The target is a bacterial protein containing a DUF3037 domain. Its binding site combines helical surfaces with neighboring loops, and the binder is a helical miniprotein of 81 residues. All structures and binding effects described here come from computation, and none has been measured in the laboratory.

Target sequence: MPMPDSADQPRPQSHPYEYALIRVVPRVDREEFVNVGVILLCRTLHFLDLRLRVDEARLLALHPGVDLDQVRAHLALIPQVMAGAGPFAGLDRAERFRWVAAPHSTTVQASPIHSGLCQDPVTALEQIFNKMVG

Starting binder sequence: QELSAKTLFLLFVWMLDYFLELLEDGKEIPESDKRILIKLGKAFAKQLPDAKEDVKKLIENAEDYEDLLKAFLEFKEKYFQ

In silico complex, binder last:
């Protein structure tokens, strides 16, 4: 049976996205973490963006000896990669996302990659950030 | 737009940690990622002062990520104490 060719014009199209949470792990050996951000990629809309917020009180409560200057320095690397600074200039958005979401055992880590559908990736990023980092 | 030597070193360490995670999981390091490590090394060498010519040459002559790690660790001992 042939499929119909008609288009559904009244609804905005849904776009697949991927995201990872950005985590600070004050003591890597204990594997305890605080979510501090979200990076989201929507390939079909050419979208890659990041939201970060560090709750220093939660980090200090988890580990009083955490080096917040070191945490800030490592987190600052992420926007550099995403912006294509220096050696990353030749990477496309998906490659930059893969780098940020790559597995690490350092103080700054990413969660597993998650997927969803959105109409607007800006809204999806905001909603995930509020829910998971909040 | 140009990254500092300290930022490039932190990126290099961050990338090498990623490589180690792949190897521990029995995975191969993508060739494209190895090429980025080479570019990081060259960008880092460009930021070194002339007094560090021996370290610049080590970075420029590196053929794999292990050579670059050795060069960066030597720089860390001299640069950050």

On the target, Leu77, Pro87, Phe88, Leu91 and Trp99 offer a largely nonpolar surface, bordered by Arg98 and a more polar loop running from Ala102 to Thr106. The binder meets them mainly with its first two helices. Every mutation is in the binder, and each mutant is built from and compared with the current lead, initially the starting design.

The mutant p.Asp17Asn + p.Tyr18Gln + p.Leu40Phe is disfavored by the calculation. In the binder's first helix, Asp17 loses its hydrogen bonds to target Ser105, and Tyr18 its bond to target Arg98. The replacement amides only graze the polar loop. Phe40 gains contact with target Trp99, apparently too little compensation, and the starting design stays.

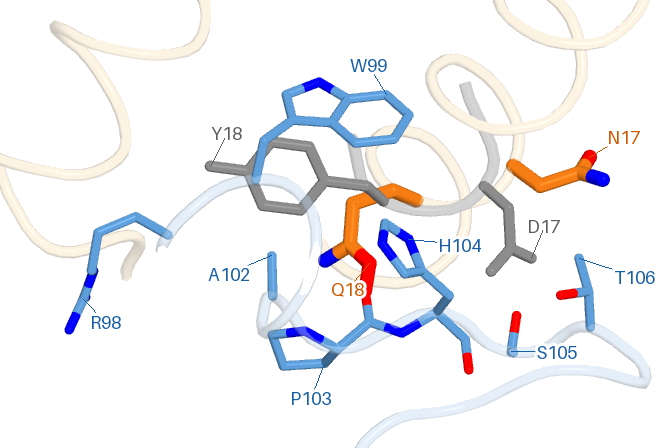
The sites of p.Tyr18Gln and p.Asp17Asn beside target Arg98 and Ala102 to Thr106, with old side chains gray, new ones orange and target residues blue. In every panel, a dashed line is a polar contact in that particular model; the text counts only contacts that most of the models share.

With p.Gln1Arg + p.Glu21His + p.Ile36Leu, predicted affinity rises, and this mutant becomes the current lead. His21 keeps the glutamate's hydrogen bond to target Ser105 and adds one to that residue's backbone, plausibly a better fit to the loop. Leu36, in the second helix, shifts from target Leu91 and Trp99 toward Pro87, while the terminal Arg1 brushes target Gly86.

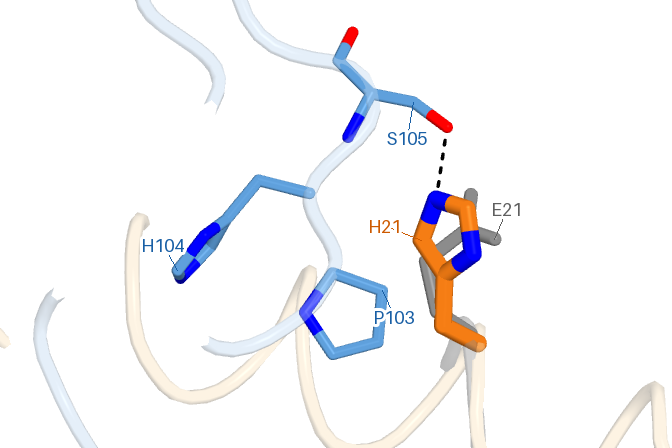
The p.Glu21His site with target Pro103, His104 and Ser105.

The pair p.Met15Phe + p.Lys39Ile is predicted to destabilize the complex strongly and is dropped. Phe15 touches target Phe88 as well as Trp99, but binder Trp14 loses its hold on target Thr106, so the rigid ring may displace its neighbors. Ile39, like the lysine, hardly reaches target Pro87.

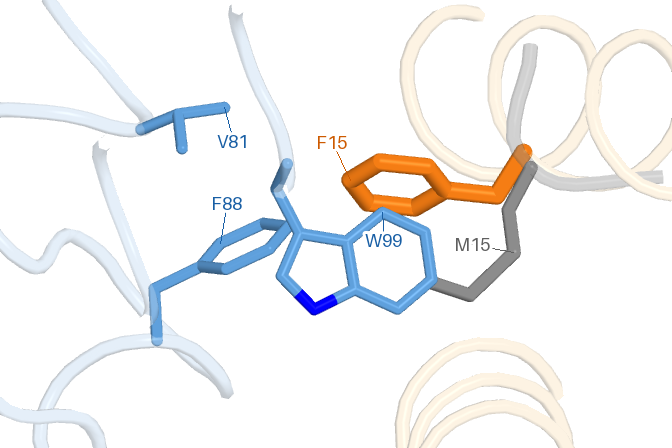
The p.Met15Phe site with target Val81, Phe88 and Trp99.

Predicted binding is weaker for p.Leu10Ile + p.Leu40Ile, so both leucines stay. Residue 10 moves from target Leu77 to Ala73 and His74, while residue 40 keeps target Pro87 and Phe88. Isoleucine branches closer to the backbone and suits helices less well, which may matter here.

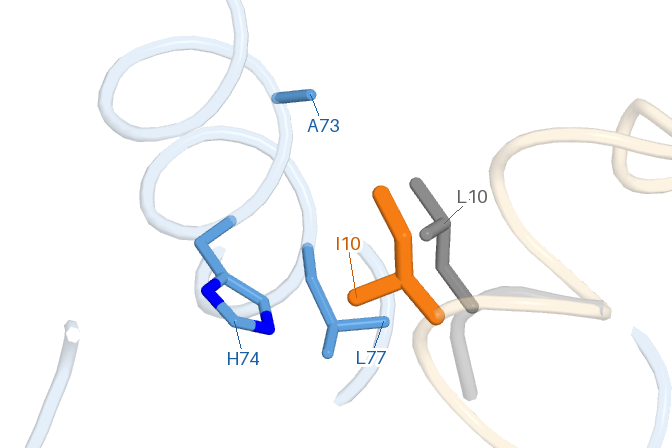
The p.Leu10Ile site with target Ala73, His74 and Leu77.

The calculation strongly disfavors p.Leu8Phe + p.Lys39Met, leaving the lead unchanged. Phe8 rests more firmly on target Pro87 than the leucine did, and Met39 has no lasting contact. Farther along the helix, binder Trp14 and His21 lose hydrogen bonds to the polar loop, although Asp17 regains one. Bulk at one end may disturb the other.

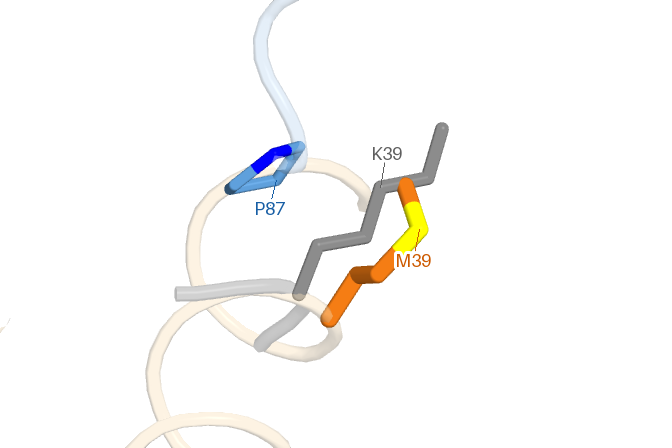
The p.Lys39Met site with target Pro87.

For p.Met15Thr + p.Asn61Ala, predicted affinity rises sharply, and both mutations are carried forward. Methionine simply lay against target Trp99, whereas Thr15 hydrogen-bonds to it. A short hydroxyl side chain is a natural partner for the indole NH of tryptophan. Residue 61, in the third helix, stays off the interface, making Thr15 the likelier cause, though it is not tested alone.

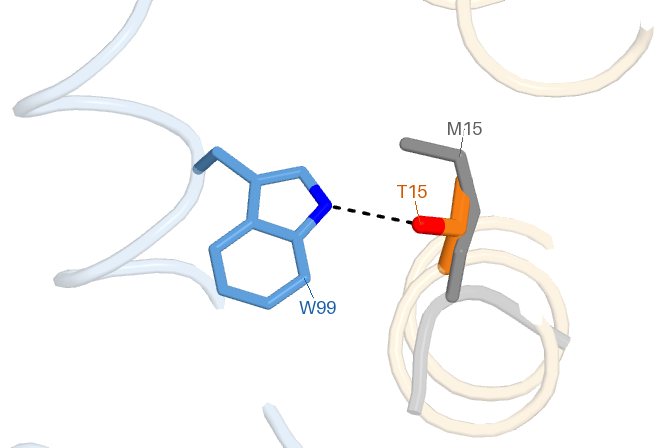
The p.Met15Thr site with target Trp99.

The mutant p.Leu11Ala + p.Trp14Leu + p.Tyr18Thr is predicted to stabilize the complex and takes over as lead. All three side chains shrink. Ala11 gives up target Trp99, and Leu14 gives up Leu77 and Val108 while still bridging His74, Trp99, His104 and Thr106. Thr18 trades the tyrosine's contact with Trp99 for hydrogen bonds to target His104 and the Pro103 backbone. Binder Arg1 also gains a backbone hydrogen bond with target Gly86, suggesting that a slimmer helix seats better.

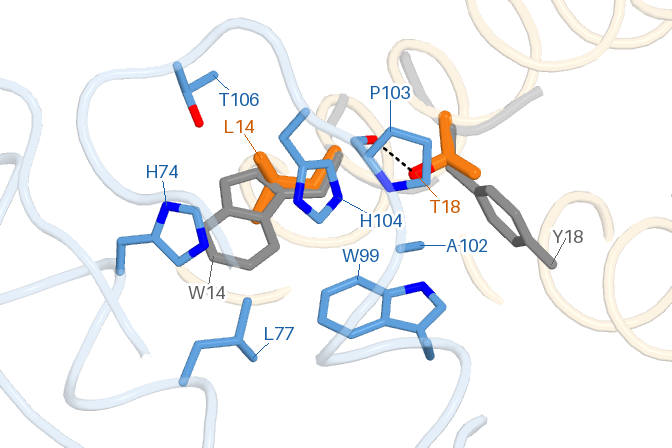
The sites of p.Trp14Leu and p.Tyr18Thr with target His74, Leu77, Trp99, Ala102 to His104 and Thr106.

Predicted binding is much weaker with p.Leu14His + p.Thr15Lys + p.Leu36Ile, which is not kept. His14 bonds to target His104 but leaves His74 and Thr106, and Ile36 loses target Trp99. Lys15 lies against Trp99 without the threonine's hydrogen bond, a plausible cost that also brings a charge to a mostly nonpolar surface.

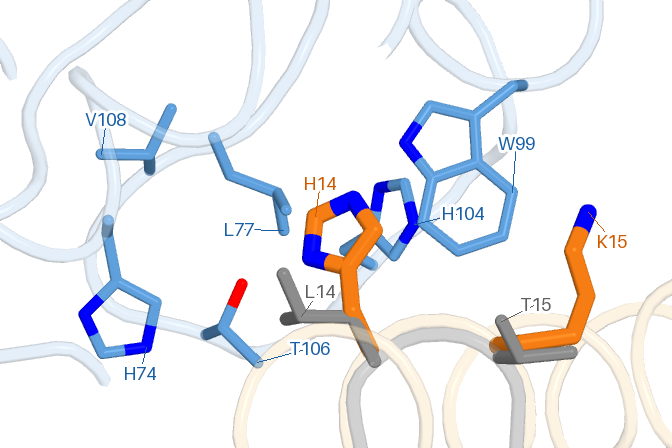
The sites of p.Leu14His and p.Thr15Lys with target His74, Trp99, His104 and Thr106.

The calculation favors p.Thr7Glu + p.Lys39Ala, making it the current lead. Glu7 remains in marginal contact with target Leu77 and Gln80, and Ala39 touches target Pro87 as the lysine did, so local contacts do not explain the gain. Elsewhere, binder Arg1 and Asp17 gain hydrogen bonds to target Gln80 and Ser105, respectively.

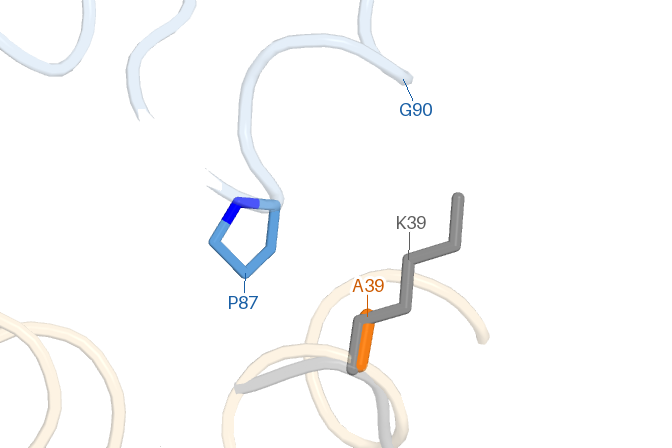
The p.Lys39Ala site with target Pro87 and Gly90.

With p.Arg1His + p.Lys6Thr + p.Leu69Ala, predicted affinity is essentially unchanged, and the lead stands. His1 loses the arginine's hydrogen bond to target Gln80 but preserves the backbone bond with Gly86, so the side-chain bond seems dispensable. Binder residues 6 and 69 make no sustained contact in either form.

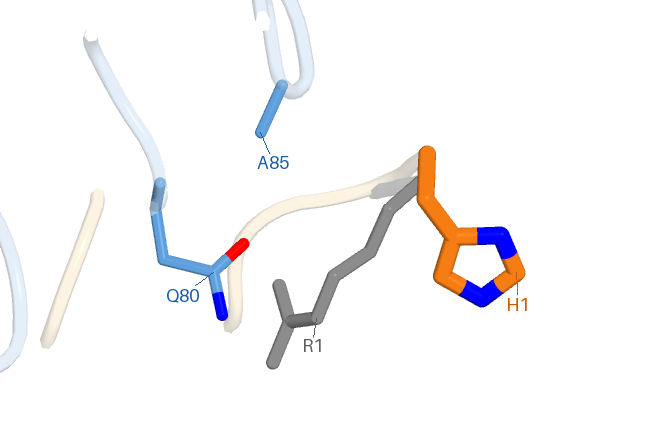
The p.Arg1His site with target Gln80 and Ala85.

The combination p.Thr15Val + p.Leu40Phe is predicted to destabilize the complex markedly and is set aside. Valine has nearly the shape of threonine but no hydroxyl, and it touches target Trp99 without bonding to it. Phe40 finds only the leucine's partners, target Pro87 and Phe88. The result fits an important role for the hydroxyl, though the larger ring may share the cost.

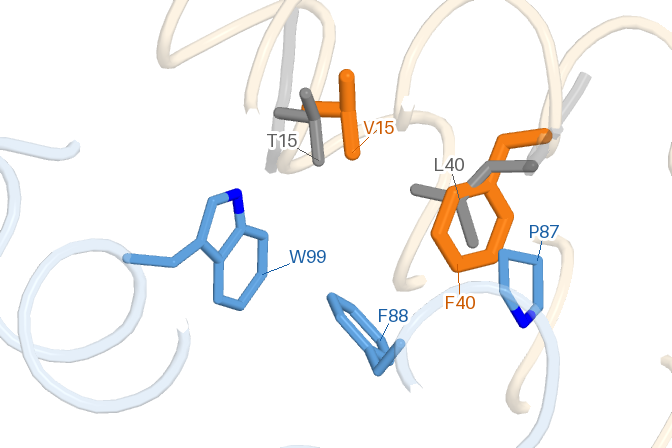
The sites of p.Leu40Phe and p.Thr15Val with target Pro87, Phe88 and Trp99.

Predicted affinity falls with p.Arg1Met + p.Thr18Val, and neither is retained. Met1 exchanges target Gln80 for Ala85. Val18 remains beside the polar loop but cannot bond to target His104 or the Pro103 backbone, and binder His21 loses its bond to target Ser105. Since losing the Gln80 bond was tolerated earlier, the missing hydroxyl is the likelier cause.

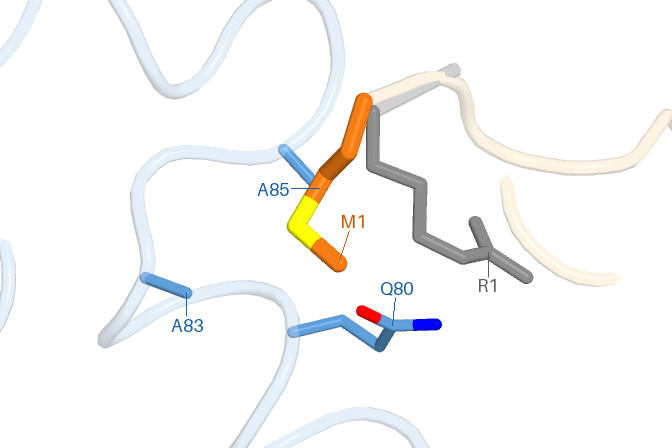
The p.Arg1Met site with target Gln80, Ala83 and Ala85.

The mutant p.Arg1Gln + p.Leu10Met + p.Ala61Asn is neutral in the calculation and does not replace the lead. Gln1 keeps only the backbone bond with target Gly86, and flexible Met10 covers target Ala73, His74 and Leu77 just as leucine does. Restoring binder Asn61 without evident cost strengthens the inference that Thr15 drove the earlier gain.

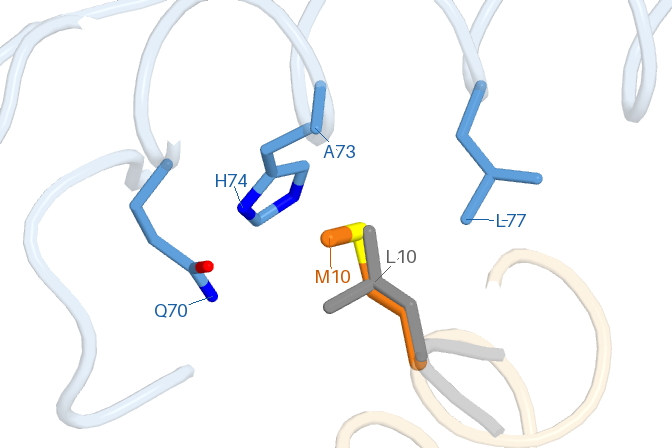
The p.Leu10Met site with target Gln70, Ala73, His74 and Leu77.

For p.Arg1Met + p.Ala39Ile + p.Leu40Phe, predicted binding is weaker, so the lead holds. Met1 leaves target Gln80 for Ala83 and Ala85. Ile39 and Phe40 add bulk over target Pro87 and Phe88 without finding new partners, while binder Ser32 and Leu36 lose target Glu95 and Trp99, respectively. Crowding may be shifting the second helix.

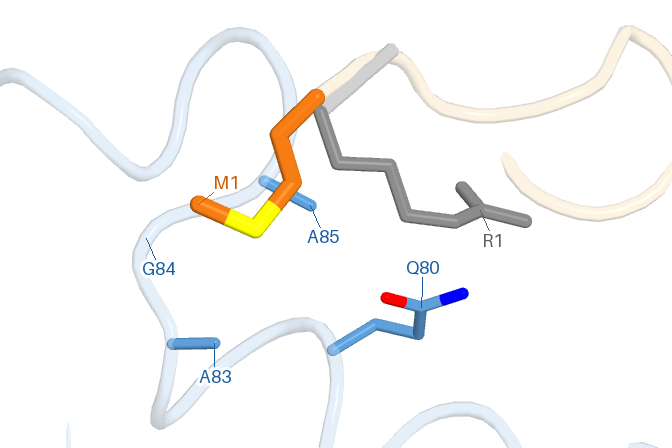
The p.Arg1Met site with target Gln80 and Ala83 to Ala85.

The mutant p.Ala11Val + p.Thr18Val + p.Ala39Met is heavily disfavored by the calculation and goes no further. Val11 reaches target Leu77 and Trp99 in addition to Phe88, and Met39 stays on target Pro87. Val18 again forfeits the threonine's hydrogen bonds. The penalty exceeds that of the previous Val18 mutant, so enlarging either alanine may add to it.

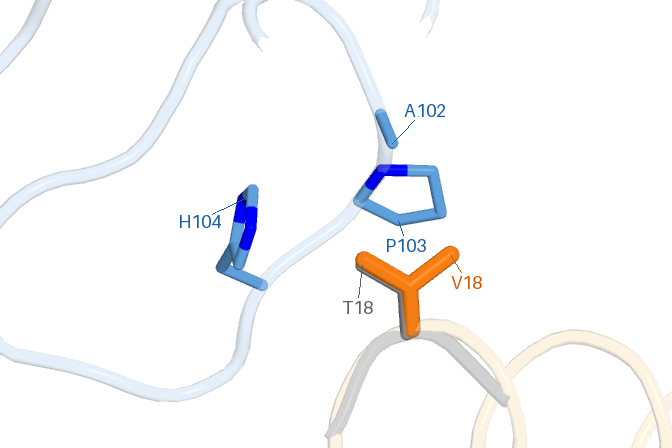
The p.Thr18Val site with target Ala102, Pro103 and His104.

Predicted affinity stays about level with p.Leu16Ile + p.Asp33Asn, and the lead is kept. Binder residue 16 is off the interface. Neutral Asn33 loses the aspartate's salt bridge with target Arg98, which evidently contributes little, as is common for ion pairs that compete with water.

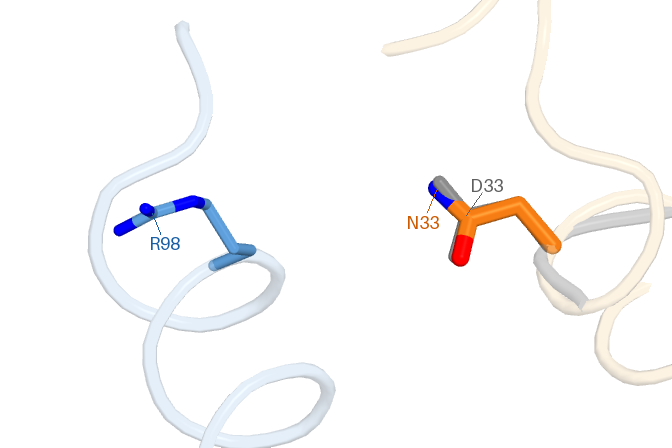
The p.Asp33Asn site with target Arg98.

With p.Leu3Gln + p.Leu8Gln + p.Leu14Phe, predicted binding is far weaker, and the mutant is discarded. Gln3 loses target Gln80 and Phe88, and Gln8 leaves Pro87, removing nonpolar cover near the binder's N terminus. Phe14 reaches target Leu77, but binder Leu10 loses that same contact. The polar replacements and the ring could each contribute.

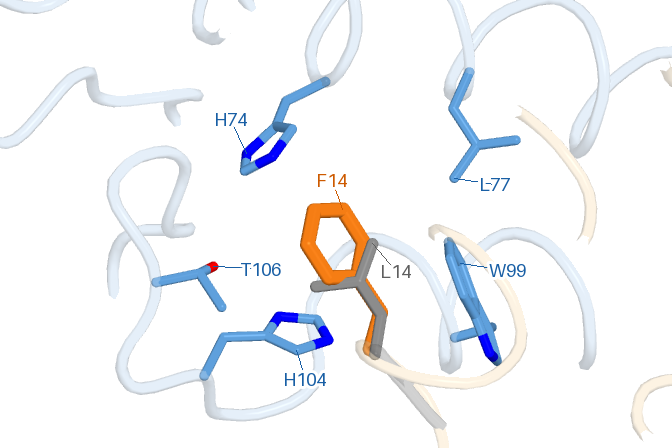
The p.Leu14Phe site with target His74, Leu77, Trp99, His104 and Thr106.

The mutant p.Leu14Gln + p.Pro30Leu + p.Leu36Ala leaves predicted binding about the same and is not adopted. Gln14 gives up target His74 and Thr106 but hydrogen-bonds to His104, which binder Thr18 ceases to do. Leu30, in a loop, rests on target Arg98 as the proline did, and Ala36 keeps only Leu91. New contacts from binder Ala11 to target Trp99 and from binder Leu22 to target Pro103 may offset the losses.

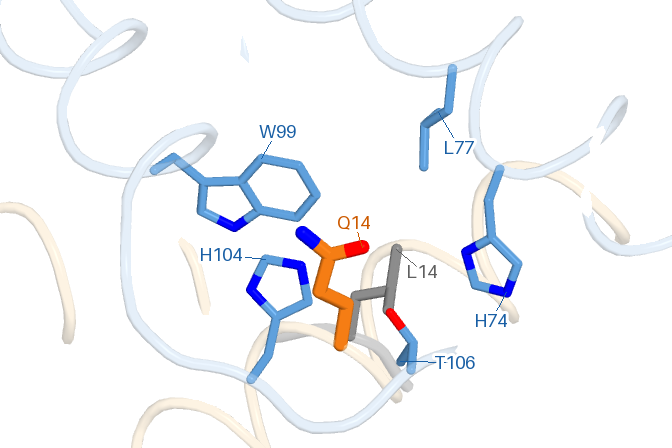
The p.Leu14Gln site with target His74, Leu77, Trp99, His104 and Thr106.

The best design overall is the lead established by p.Thr7Glu + p.Lys39Ala, which also carries Arg1, Ala11, Leu14, Thr15, Thr18, His21, Leu36 and Ala61. Its predicted binding is much stronger than that of the starting design, and its interface is modelled with confidence.

Final binder sequence: RELSAKELFLAFVLTLDTFLHLLEDGKEIPESDKRLLIALGKAFAKQLPDAKEDVKKLIEAAEDYEDLLKAFLEFKEKYFQ

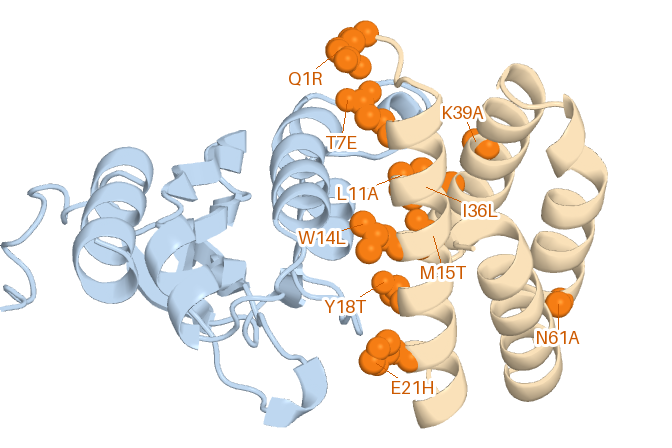
The final complex, with the target pale blue, the binder pale orange and side chains that differ from the start as orange spheres.

Against this target, the predictions favor a compact first helix with well-placed polar groups, though every mutant combines changes and single roles remain inferences. The best supported are binder Thr15, bonding to target Trp99, and Thr18, bonding to the polar loop, where binder Asp17 and His21 also engage target Ser105. Around them, the predictions favor binder leucines 3, 8 and 40 over target Pro87 and Phe88, leucine or methionine at 10 against target Leu77, and alanines at 11 and 39. Binder positions 14 and 36 are well served by leucine but accept glutamine and alanine in one combination, while the Arg1 side chain and the Asp33 salt bridge appear optional. The changes to avoid are removing either threonine hydroxyl, making positions 3 and 8 polar, and adding phenylalanine at 8, 14, 15 or 40, all of which occur only in mutants with weaker predicted binding.